# Mutating a minibinder against a bacterial CENP-V/GFA domain protein

The surface this binder covers is a largely hydrophobic patch of β-strands and flanking loops on a bacterial CENP-V/GFA domain-containing protein. The binder, 78 residues folded into three helices, rests on it mainly through helices 1 and 2.

Target sequence: MSDLEGGCACGSVRYKITQPPIAVGVCHCRQCQYSSGGGPNYVALAPRTAFELTKGYPKGFKSAGGSGSDVERVFCPECGTPLYSDPASMPFLAVKVGSLDDPSALSPAMHIWTAEAPPWHQMTPGLPAFPQGPPG

Starting binder: GDEDLSEEEIEEIRKILSIFFMYMWYVAEKNPKASYENMEIFMELYIELLQTDDLETKRKLVRELTDEFYEFLEKARQ

A model of the two together, with the target as the first chain:
């Protein structure tokens, strides 16, 4: 797989992903709606060893924990583009697909937390859609 | 015994396993529990599965990942 490249809208922060994402999906939960400006969160989970900043210095915002672990939301301080989330307890980063240079290089495989979606969130026909998290 | 899995069946199981990672990411946002204790091992096996081209190696990895996944599910339900 070729490297995926991305960054912020203004070009001040750049990154690459050097291994295939371990998952690509769409999360419709309320927290994802806030972090995506009302849409669902289109995310690619990247192994930490596969993610490299190649230009600039992003800024992090650490969420006060509603969870048992901290999550840092990372964005460009110059233009505000959200780039990825860093859940400290996980061995991966959650990269926002919209910050890739070519978002169509990836295809989401599922929708999760659809029970929290407003009626105007569209689900991709044919993909598994889970009202809450994945089945378990 | 799943030594007879076709390449198509292996890919379908891989897709199911990828859903597990989306779930773990969401739980990290809400309230993670002890179920994370095997996450690093599971991740290493899964990355190897994504990187290998050898069908026999894929079969072995899918079997091992499936065992880890069911063990995780049993713990999460307790």
């Amino acid at each position: 797989m070729s490297d995926l490249e991305g960054g912020c809208a203004c070009g001040s922060v750049r990154y690459k992903i050097t291994q295939p994402p371990i998952a690509v999906g769409v999360c419709h939960c309320r927290q994802c709606q806030y972090s995506s400006g009302g849409g669902p969160n289109y995310v690619a989970l990247a192994p930490r060893t596969a993610f490299e900043l190649t230009k600039g210095y992003p800024k992090g915002f650490k969420s006060a924990g509603g969870s048992g672990s901290d999550v840092e939301r990372v964005f460009c301080p110059e233009c505000g583009t959200p780039l990825y989330s860093d859940p400290a307890s996980m061995p991966f980063l959650a990269v926002k697909v919209g910050s890739l240079d070519d978002p169509s290089a990836l295809s989401p495989a599922m929708h999760i937390w659809t029970a929290e979606a407003p009626p105007w969130h569209q689900m991709t026909p044919g993909l598994p859609a889970f009202p809450q998290g994945p089945p378990g | 015994g799943d030594e007879d899995l076709s390449e198509e069946e292996i890919e379908e199981i891989r897709k199911i396993l990828s859903i597990f990672f989306m779930y773990m990411w969401y739980v990290a946002e809400k309230n993670p529990k002890a179920s994370y204790e095997n996450m690093e091992i599971f991740m290493e096996l899964y990355i190897e599965l994504l990187q290998t081209d050898d069908l026999e190696t894929k079969r072995k990895l899918v079997r091992e990942l499936t065992d880890e996944f069911y063990e995780f599910l049993e713990k999460a339900r307790q």

All structures and binding effects here are computed rather than measured, and they may be mistaken. Each mutant is compared with the parent, meaning the best design so far. Target residues are labelled as such, and all others belong to the binder.

## Mutant 1

Q: In helix 1, S18 sits against target A23 and A28 against target M90. What does enlarging both with S18L/A28I do?

A: Predicted binding is weaker, and the mutant has no reliable pose. Either branched side chain may crowd a spot that held a small one.

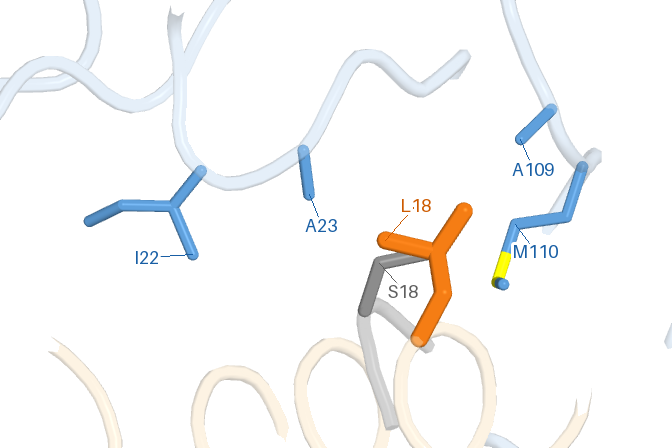
S18L near target I22, A23, A109 and M110, with the old side chain gray, the new one orange and target residues blue. The close-ups each come from a single predicted structure, whose polar contacts are dashed; the discussion ignores those that don't recur across predictions.

## Mutant 2

Q: Helix 1's F21 contacts target I22 and F92, and its M24 contacts target M90. L50, in helix 2, grazes target P20 and I22. How does F21V/M24W/L50F fare?

A: It underperforms in silico, with an uncertain placement. Shrinking one hydrophobic side chain while enlarging two others could spoil the fit in several ways.

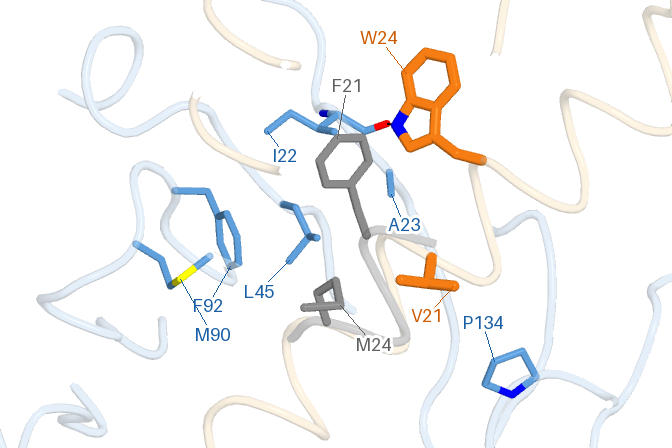
F21V and M24W with target I22, L45, M90 and F92.

## Mutant 3

Q: M22 reaches from helix 1 to target A23, G25, V43, L45, M110 and I112. Can leucine stand in, as M22L?

A: The mutant is predicted to bind worse, and no trustworthy pose emerges. Leucine is also hydrophobic, so the site probably favors methionine's longer, unbranched shape.

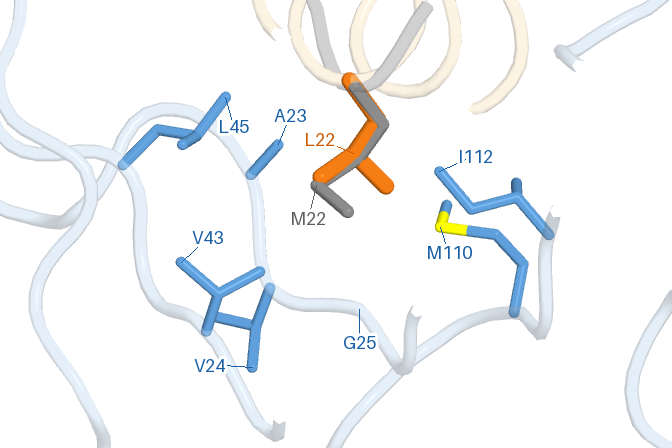
M22L among target A23, V43, L45, M110 and I112.

## Mutant 4

Q: K30 in helix 1 brushes target G66, and Q51 in helix 2 brushes target Q19. What follows from K30E/Q51P?

A: The pair is predicted to be deleterious, leaving the pose in doubt. Proline lacks a backbone NH and may disturb helix 2, though the charge reversal could also contribute.

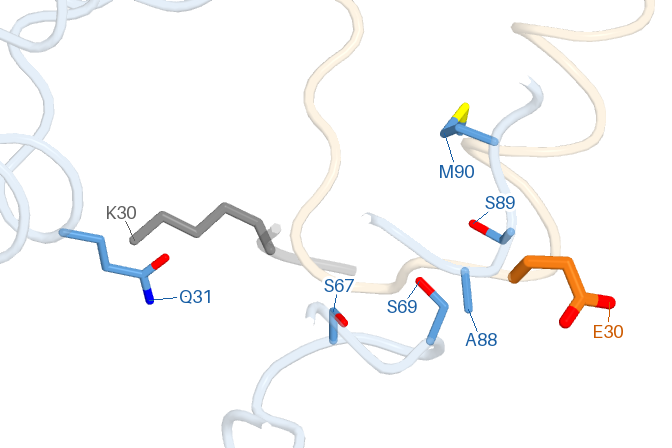
K30E near target Q31, S67 and S69, with the mutant overlaid on the parent's pose.

## Mutant 5

Q: Along helix 1, M22 covers the hydrophobic strands, Y26 meets target C29 and W113, and E29 touches target V71 and forms a salt bridge with target R73. What about M22P/Y26R/E29Q?

A: Predicted binding weakens, without a dependable pose. A proline inside the helix is a likely culprit, but an aromatic ring and a negative charge disappear too.

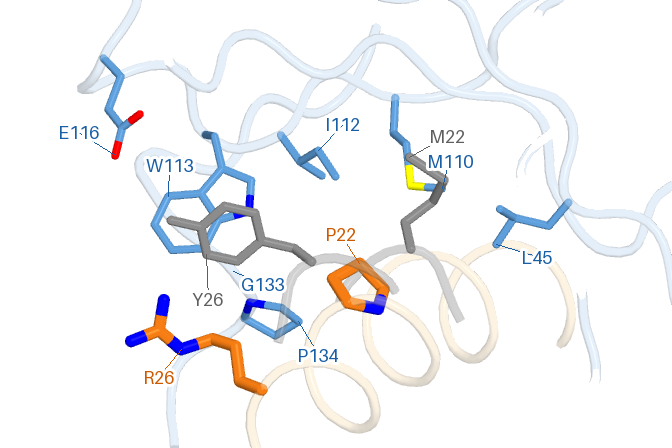
M22P and Y26R with target L45, M110, I112 and W113.

## Mutant 6

Q: S18 rests on target A23, in a strand. How does S18Q compare with the parent?

A: It outperforms the parent by a wide margin in silico. Q18 keeps target A23, reaches target M110 and hydrogen-bonds to the backbone of target V24. M22 also gains target V24, while Y23 gains target I112 and a hydrogen bond to the backbone of target Q132. Glutamine seems to supply both reach and a polar tip, which leucine lacks. This mutant becomes the parent.

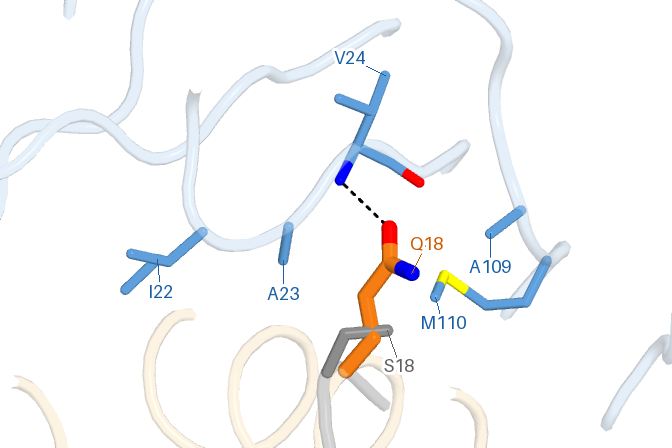
S18Q beside target A23, V24 and M110.

## Mutant 7

Q: In helix 2, E40 lies against target P91, while Y46 contacts target I22 and hydrogen-bonds to its backbone. What does E40D/Y46F do?

A: It is predicted to bind far worse. The shorter D40 hardly reaches target P91, and F46 keeps its packing but not the hydrogen bond. Y23 gains target W113, yet Q18 loses target V24 and M110, suggesting that the disturbance spreads to helix 1.

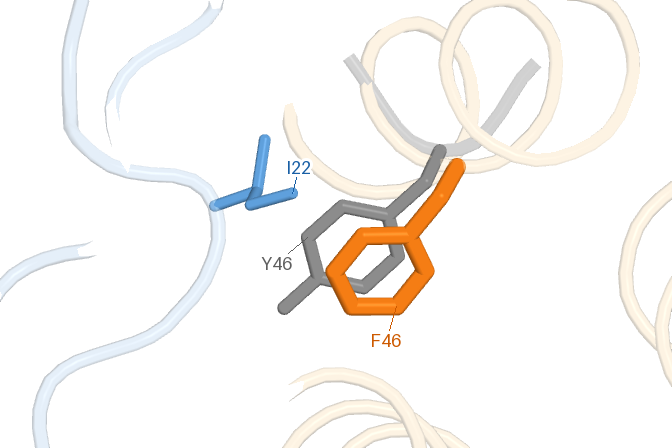
Y46F next to target I22.

## Mutant 8

Q: In the parent's helix 1, F21 touches target I22, Y26 touches target C29 and W113, and E29 contacts target V71 and hydrogen-bonds to target S85. How does F21W/Y26F/E29K fare?

A: Predicted binding is much weaker, and the pose is unreliable. A bulkier ring, a missing hydroxyl or a reversed charge could each be responsible.

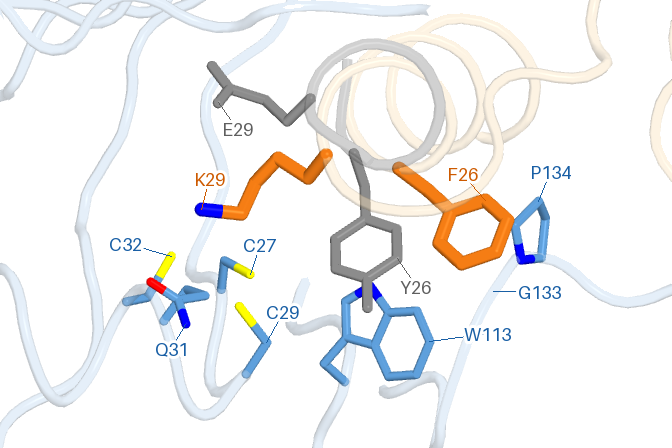
E29K and Y26F with target C27, C29, Q31 and W113.

## Mutant 9

Q: W25 in helix 1 spans target C27, V43, L45, F92 and A94. In helix 2, Y36 meets target S89 and M90, and M43 meets target I22, P47, P91 and F92. What happens with W25D/Y36M/M43V?

A: The mutant underperforms severely in silico and finds no convincing pose. Burying aspartate in tryptophan's hydrophobic site is probably costly, although the other mutations also remove bulk.

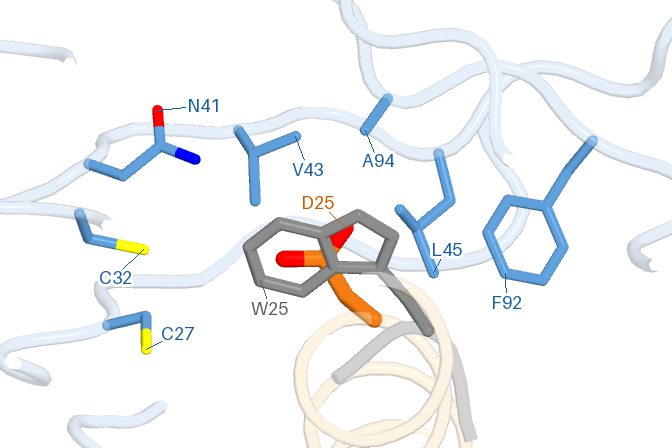
W25D among target C27, V43, L45, F92 and A94.

## Mutant 10

Q: Y46 offers target I22 both a ring and a hydroxyl. What is the effect of Y46F alone?

A: It is predicted to be strongly deleterious, with the placement left uncertain. Only the hydroxyl is removed, so its hydrogen bond to the target backbone probably matters in this parent. This mutation could be enough to explain mutant 7.

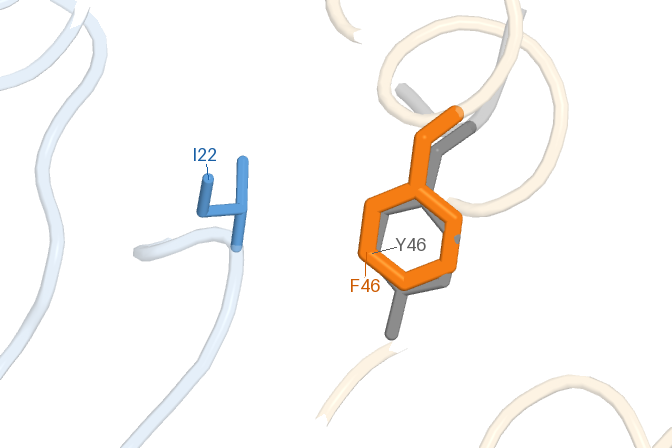
Y46F and target I22.

## Mutant 11

Q: In helix 1, Y23 lies on target I112 and the G133–P135 loop, hydrogen-bonding to the backbone of target Q132 and G133. Y26 contacts target C29 and W113. What does Y23H/Y26W bring?

A: The pair is predicted to be neutral, so the parent stays. H23 loses the hydrogen bonds and target P135 but adds target F130, and W26 keeps only target W113. Other aromatic rings seem acceptable here, unless opposing effects cancel.

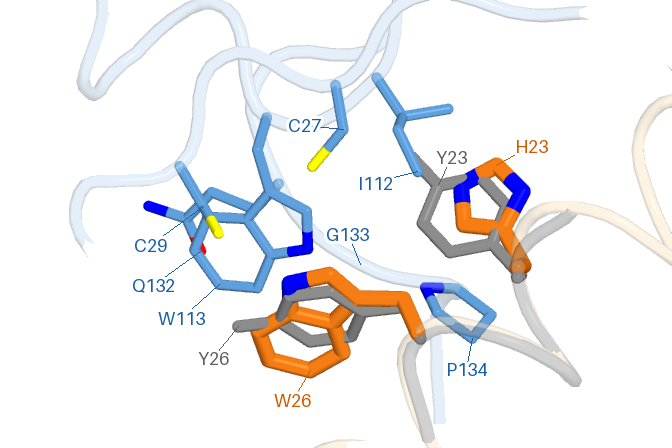
Y23H and Y26W with target I112, W113, G133 and P134.

## Mutant 12

Q: K30 now skims target Q31. How does reversing its charge with K30E play out?

A: Predicted binding is essentially unchanged, and the mutation is not kept. E30 also skims target Q31, while M22 loses target V24. Charge seems to matter little here, which points toward Q51P in mutant 4, although that mutant had a different parent.

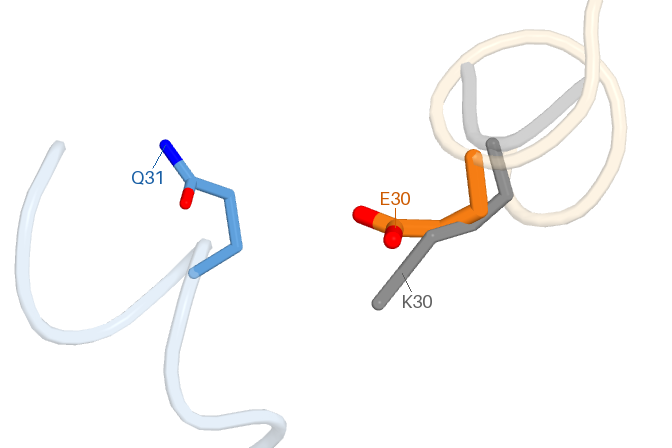
K30E near target Q31.

## Mutant 13

Q: K30 makes only glancing contact with target Q31. What about the hydrophobic K30I?

A: It is predicted to bind worse. I30 settles against target Q31, but P32 loses target D70 and Y36 loses target S89. The β-branched side chain may nudge the end of helix 1, gaining a contact at its neighbors' expense.

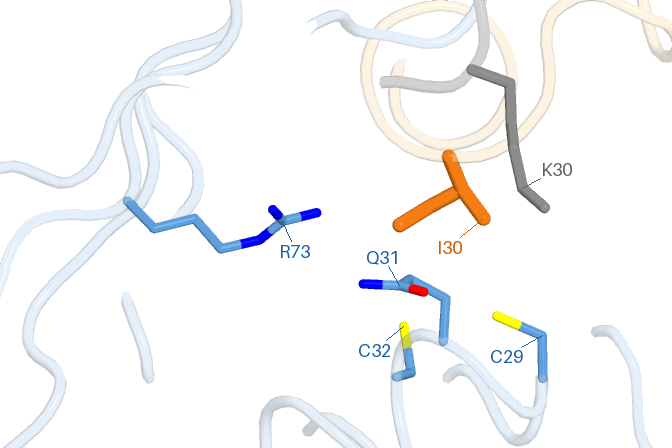
I30 replacing K30 near target C29, Q31 and R73.

## Mutant 14

Q: Helix 1's F21 and A28 touch target I22 and M90 respectively, and helix 2's I47 touches target I22 and P47. How does F21V/A28S/I47W compare?

A: It underperforms heavily in silico. V21 contacts target I22 and A23, S28 stays on target M90, and W47 turns to target Q19 and P20. Despite gains elsewhere, Q18, M22 and Y23 lose target M110, V24 and I112 respectively. Redistributing bulk may unseat helix 1, but no single mutation can be blamed.

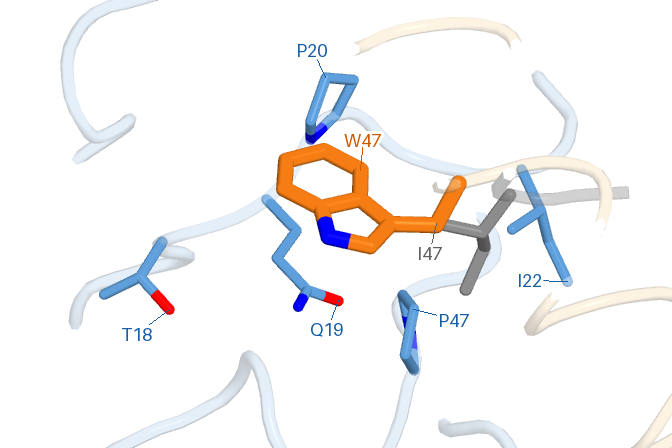
I47W with target Q19, P20, I22 and P47.

## Mutant 15

Q: A34, in the loop after helix 1, grazes target S89. What does A34V do?

A: It is predicted to be neutral, and the parent stands. V34 makes no lasting target contact, yet the pose shifts. F21 gains target L45 and F92 and Y23 gains target G136, while Q18 and M22 lose contacts. These exchanges may roughly balance.

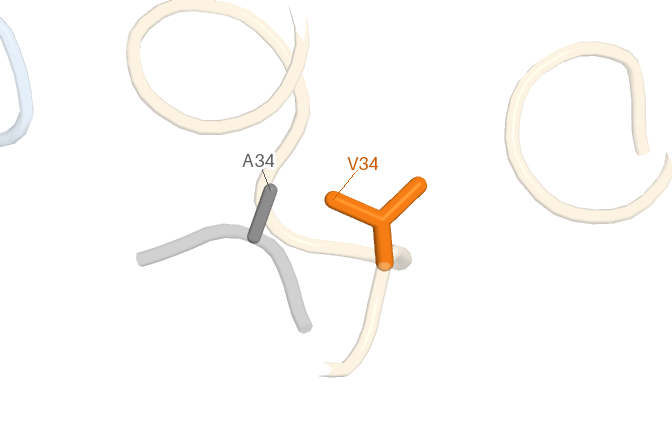
A34V, with the parent overlaid on the mutant's pose and no target residue close enough to draw.

## Mutant 16

Q: Y26 touches target C29 and W113, whereas T66 in helix 3 has no steady target partner. How does Y26W/T66L fare?

A: Predicted binding is stronger, and both mutations carry forward. W26 contacts only target W113 and L66 stays off the target, so the contacts do not explain the gain. Leucine might stabilize helix 3, but neither mutation is tested alone, and Y26W with Y23H was neutral.

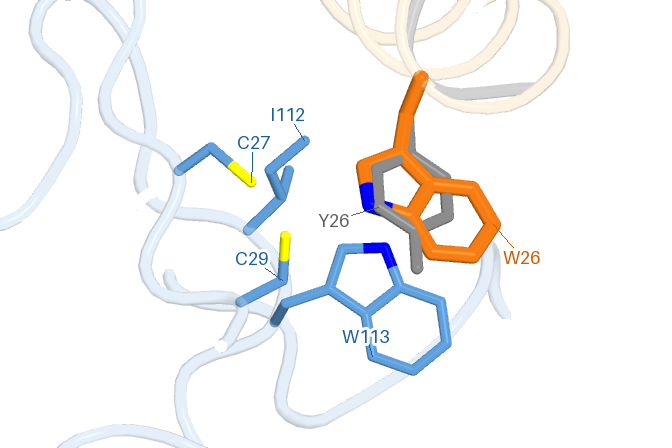
Y26W near target C29, I112 and W113.

## Mutant 17

Q: Y23 contacts target I112, G133 and P134 and hydrogen-bonds to the backbone of target Q132. W25 covers target C27, C32, V43, L45, F92 and A94. What follows from Y23N/W25V?

A: The mutant is predicted to bind much worse. N23 keeps its packing partners without the hydrogen bond, V25 retains only target F92, and E29 loses its hydrogen bond to target S85. Since H23 also lacked Y23's bond in a neutral mutant, the space vacated by W25 is the likelier cause.

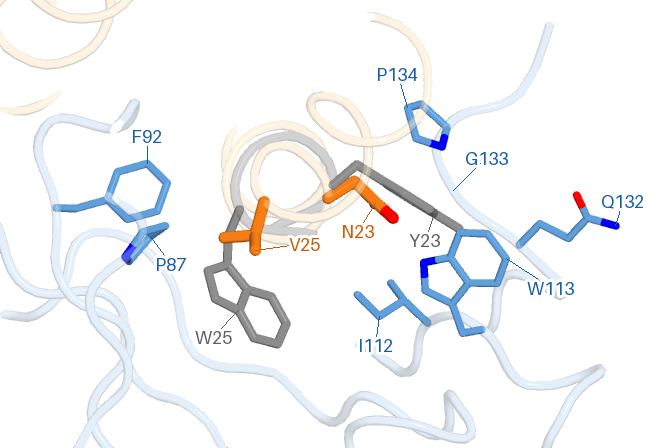
W25V and Y23N with target F92, I112, G133 and P134.

## Mutant 18

Q: M43 sits among target I22, P47, P91 and F92. What is the effect of M43K?

A: It is predicted to be highly deleterious. K43 hydrogen-bonds to the backbone of target S89 and keeps only target P91 of its former partners. E40 and I47 lose packing too. New hydrogen bonds, here and in helix 1, apparently cannot repay the lost hydrophobic contact.

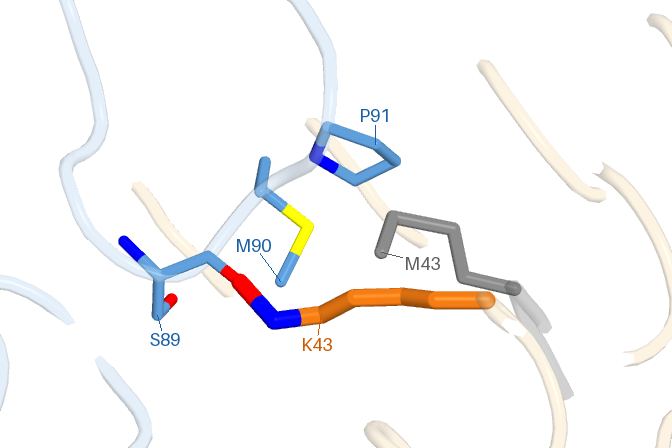
M43K with target S89, M90 and P91, the parent overlaid on the mutant's pose.

## Mutant 19

Q: In helix 1, F20 has no lasting target contact and K30 brushes target Q31. In the following loop, K33 brushes target S67. How does F20K/K30A/K33G fare?

A: It outperforms the parent in silico, and all three mutations are kept. K20 just reaches target G136, while A30 and G33 make no steady contact. The pose shifts: Q18 trades target M110 for A109, I19 gains target P128 and F21 gains target L45, while M22 loses target G25 and Y23 loses target I112. The benefit is probably indirect and cannot be assigned to one mutation.

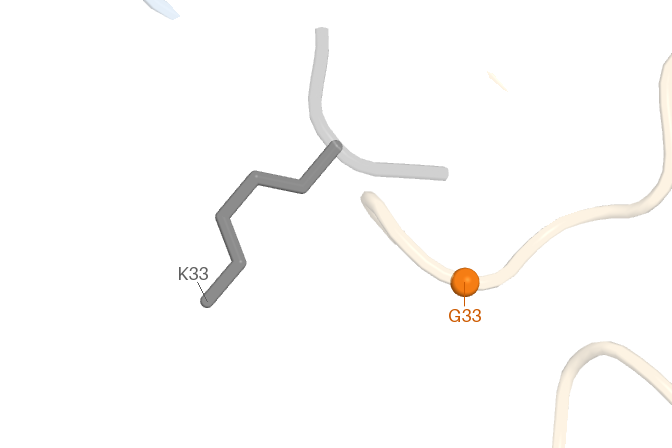
K33G, with the parent overlaid on the mutant's pose and no target residue close enough to draw.

## What this target wants

Mutant 19 is the best design overall, carrying S18Q/F20K/Y26W/K30A/K33G/T66L. It is predicted to bind far better than the starting binder, with a confidently modelled interface.

Final binder: GDEDLSEEEIEEIRKILQIKFMYMWWVAEANPGASYENMEIFMELYIELLQTDDLETKRKLVRELLDEFYEFLEKARQ

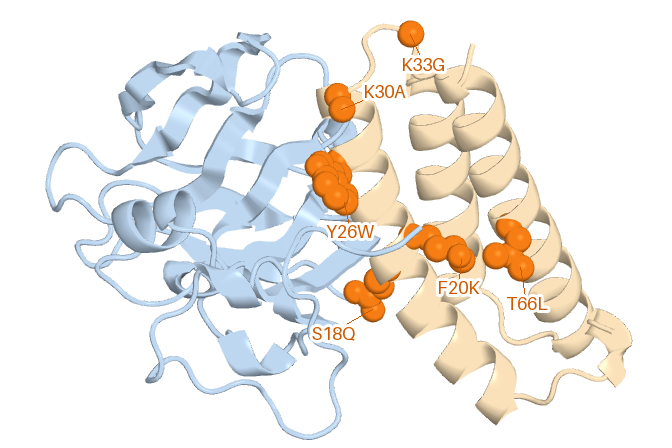
The whole final complex, with the target pale blue, the binder pale orange and side chains that differ from the start as orange spheres.

The predictions favor a hydrophobic face with well-placed polar groups. In helix 1, keep glutamine at 18 to hydrogen-bond to the backbone of target V24, and flexible methionine at 22 over target A23, L45 and M110. Mutant combinations also suggest keeping phenylalanine at 21 and tryptophan at 25 against target L45 and F92, with an aromatic ring at 23 along the target loop around P134.

In helix 2, they favor methionine at 43, among target I22, P47, P91 and F92, and tyrosine at 46 against target I22. Removing that tyrosine's hydroxyl is costly in silico, although the final model shows it only packing.

Peripheral positions such as 30 and 34 allow more freedom, though isoleucine at 30 is disfavored. The predictions argue against charges in the hydrophobic patch, smaller side chains at its center and, more tentatively, prolines in the helices.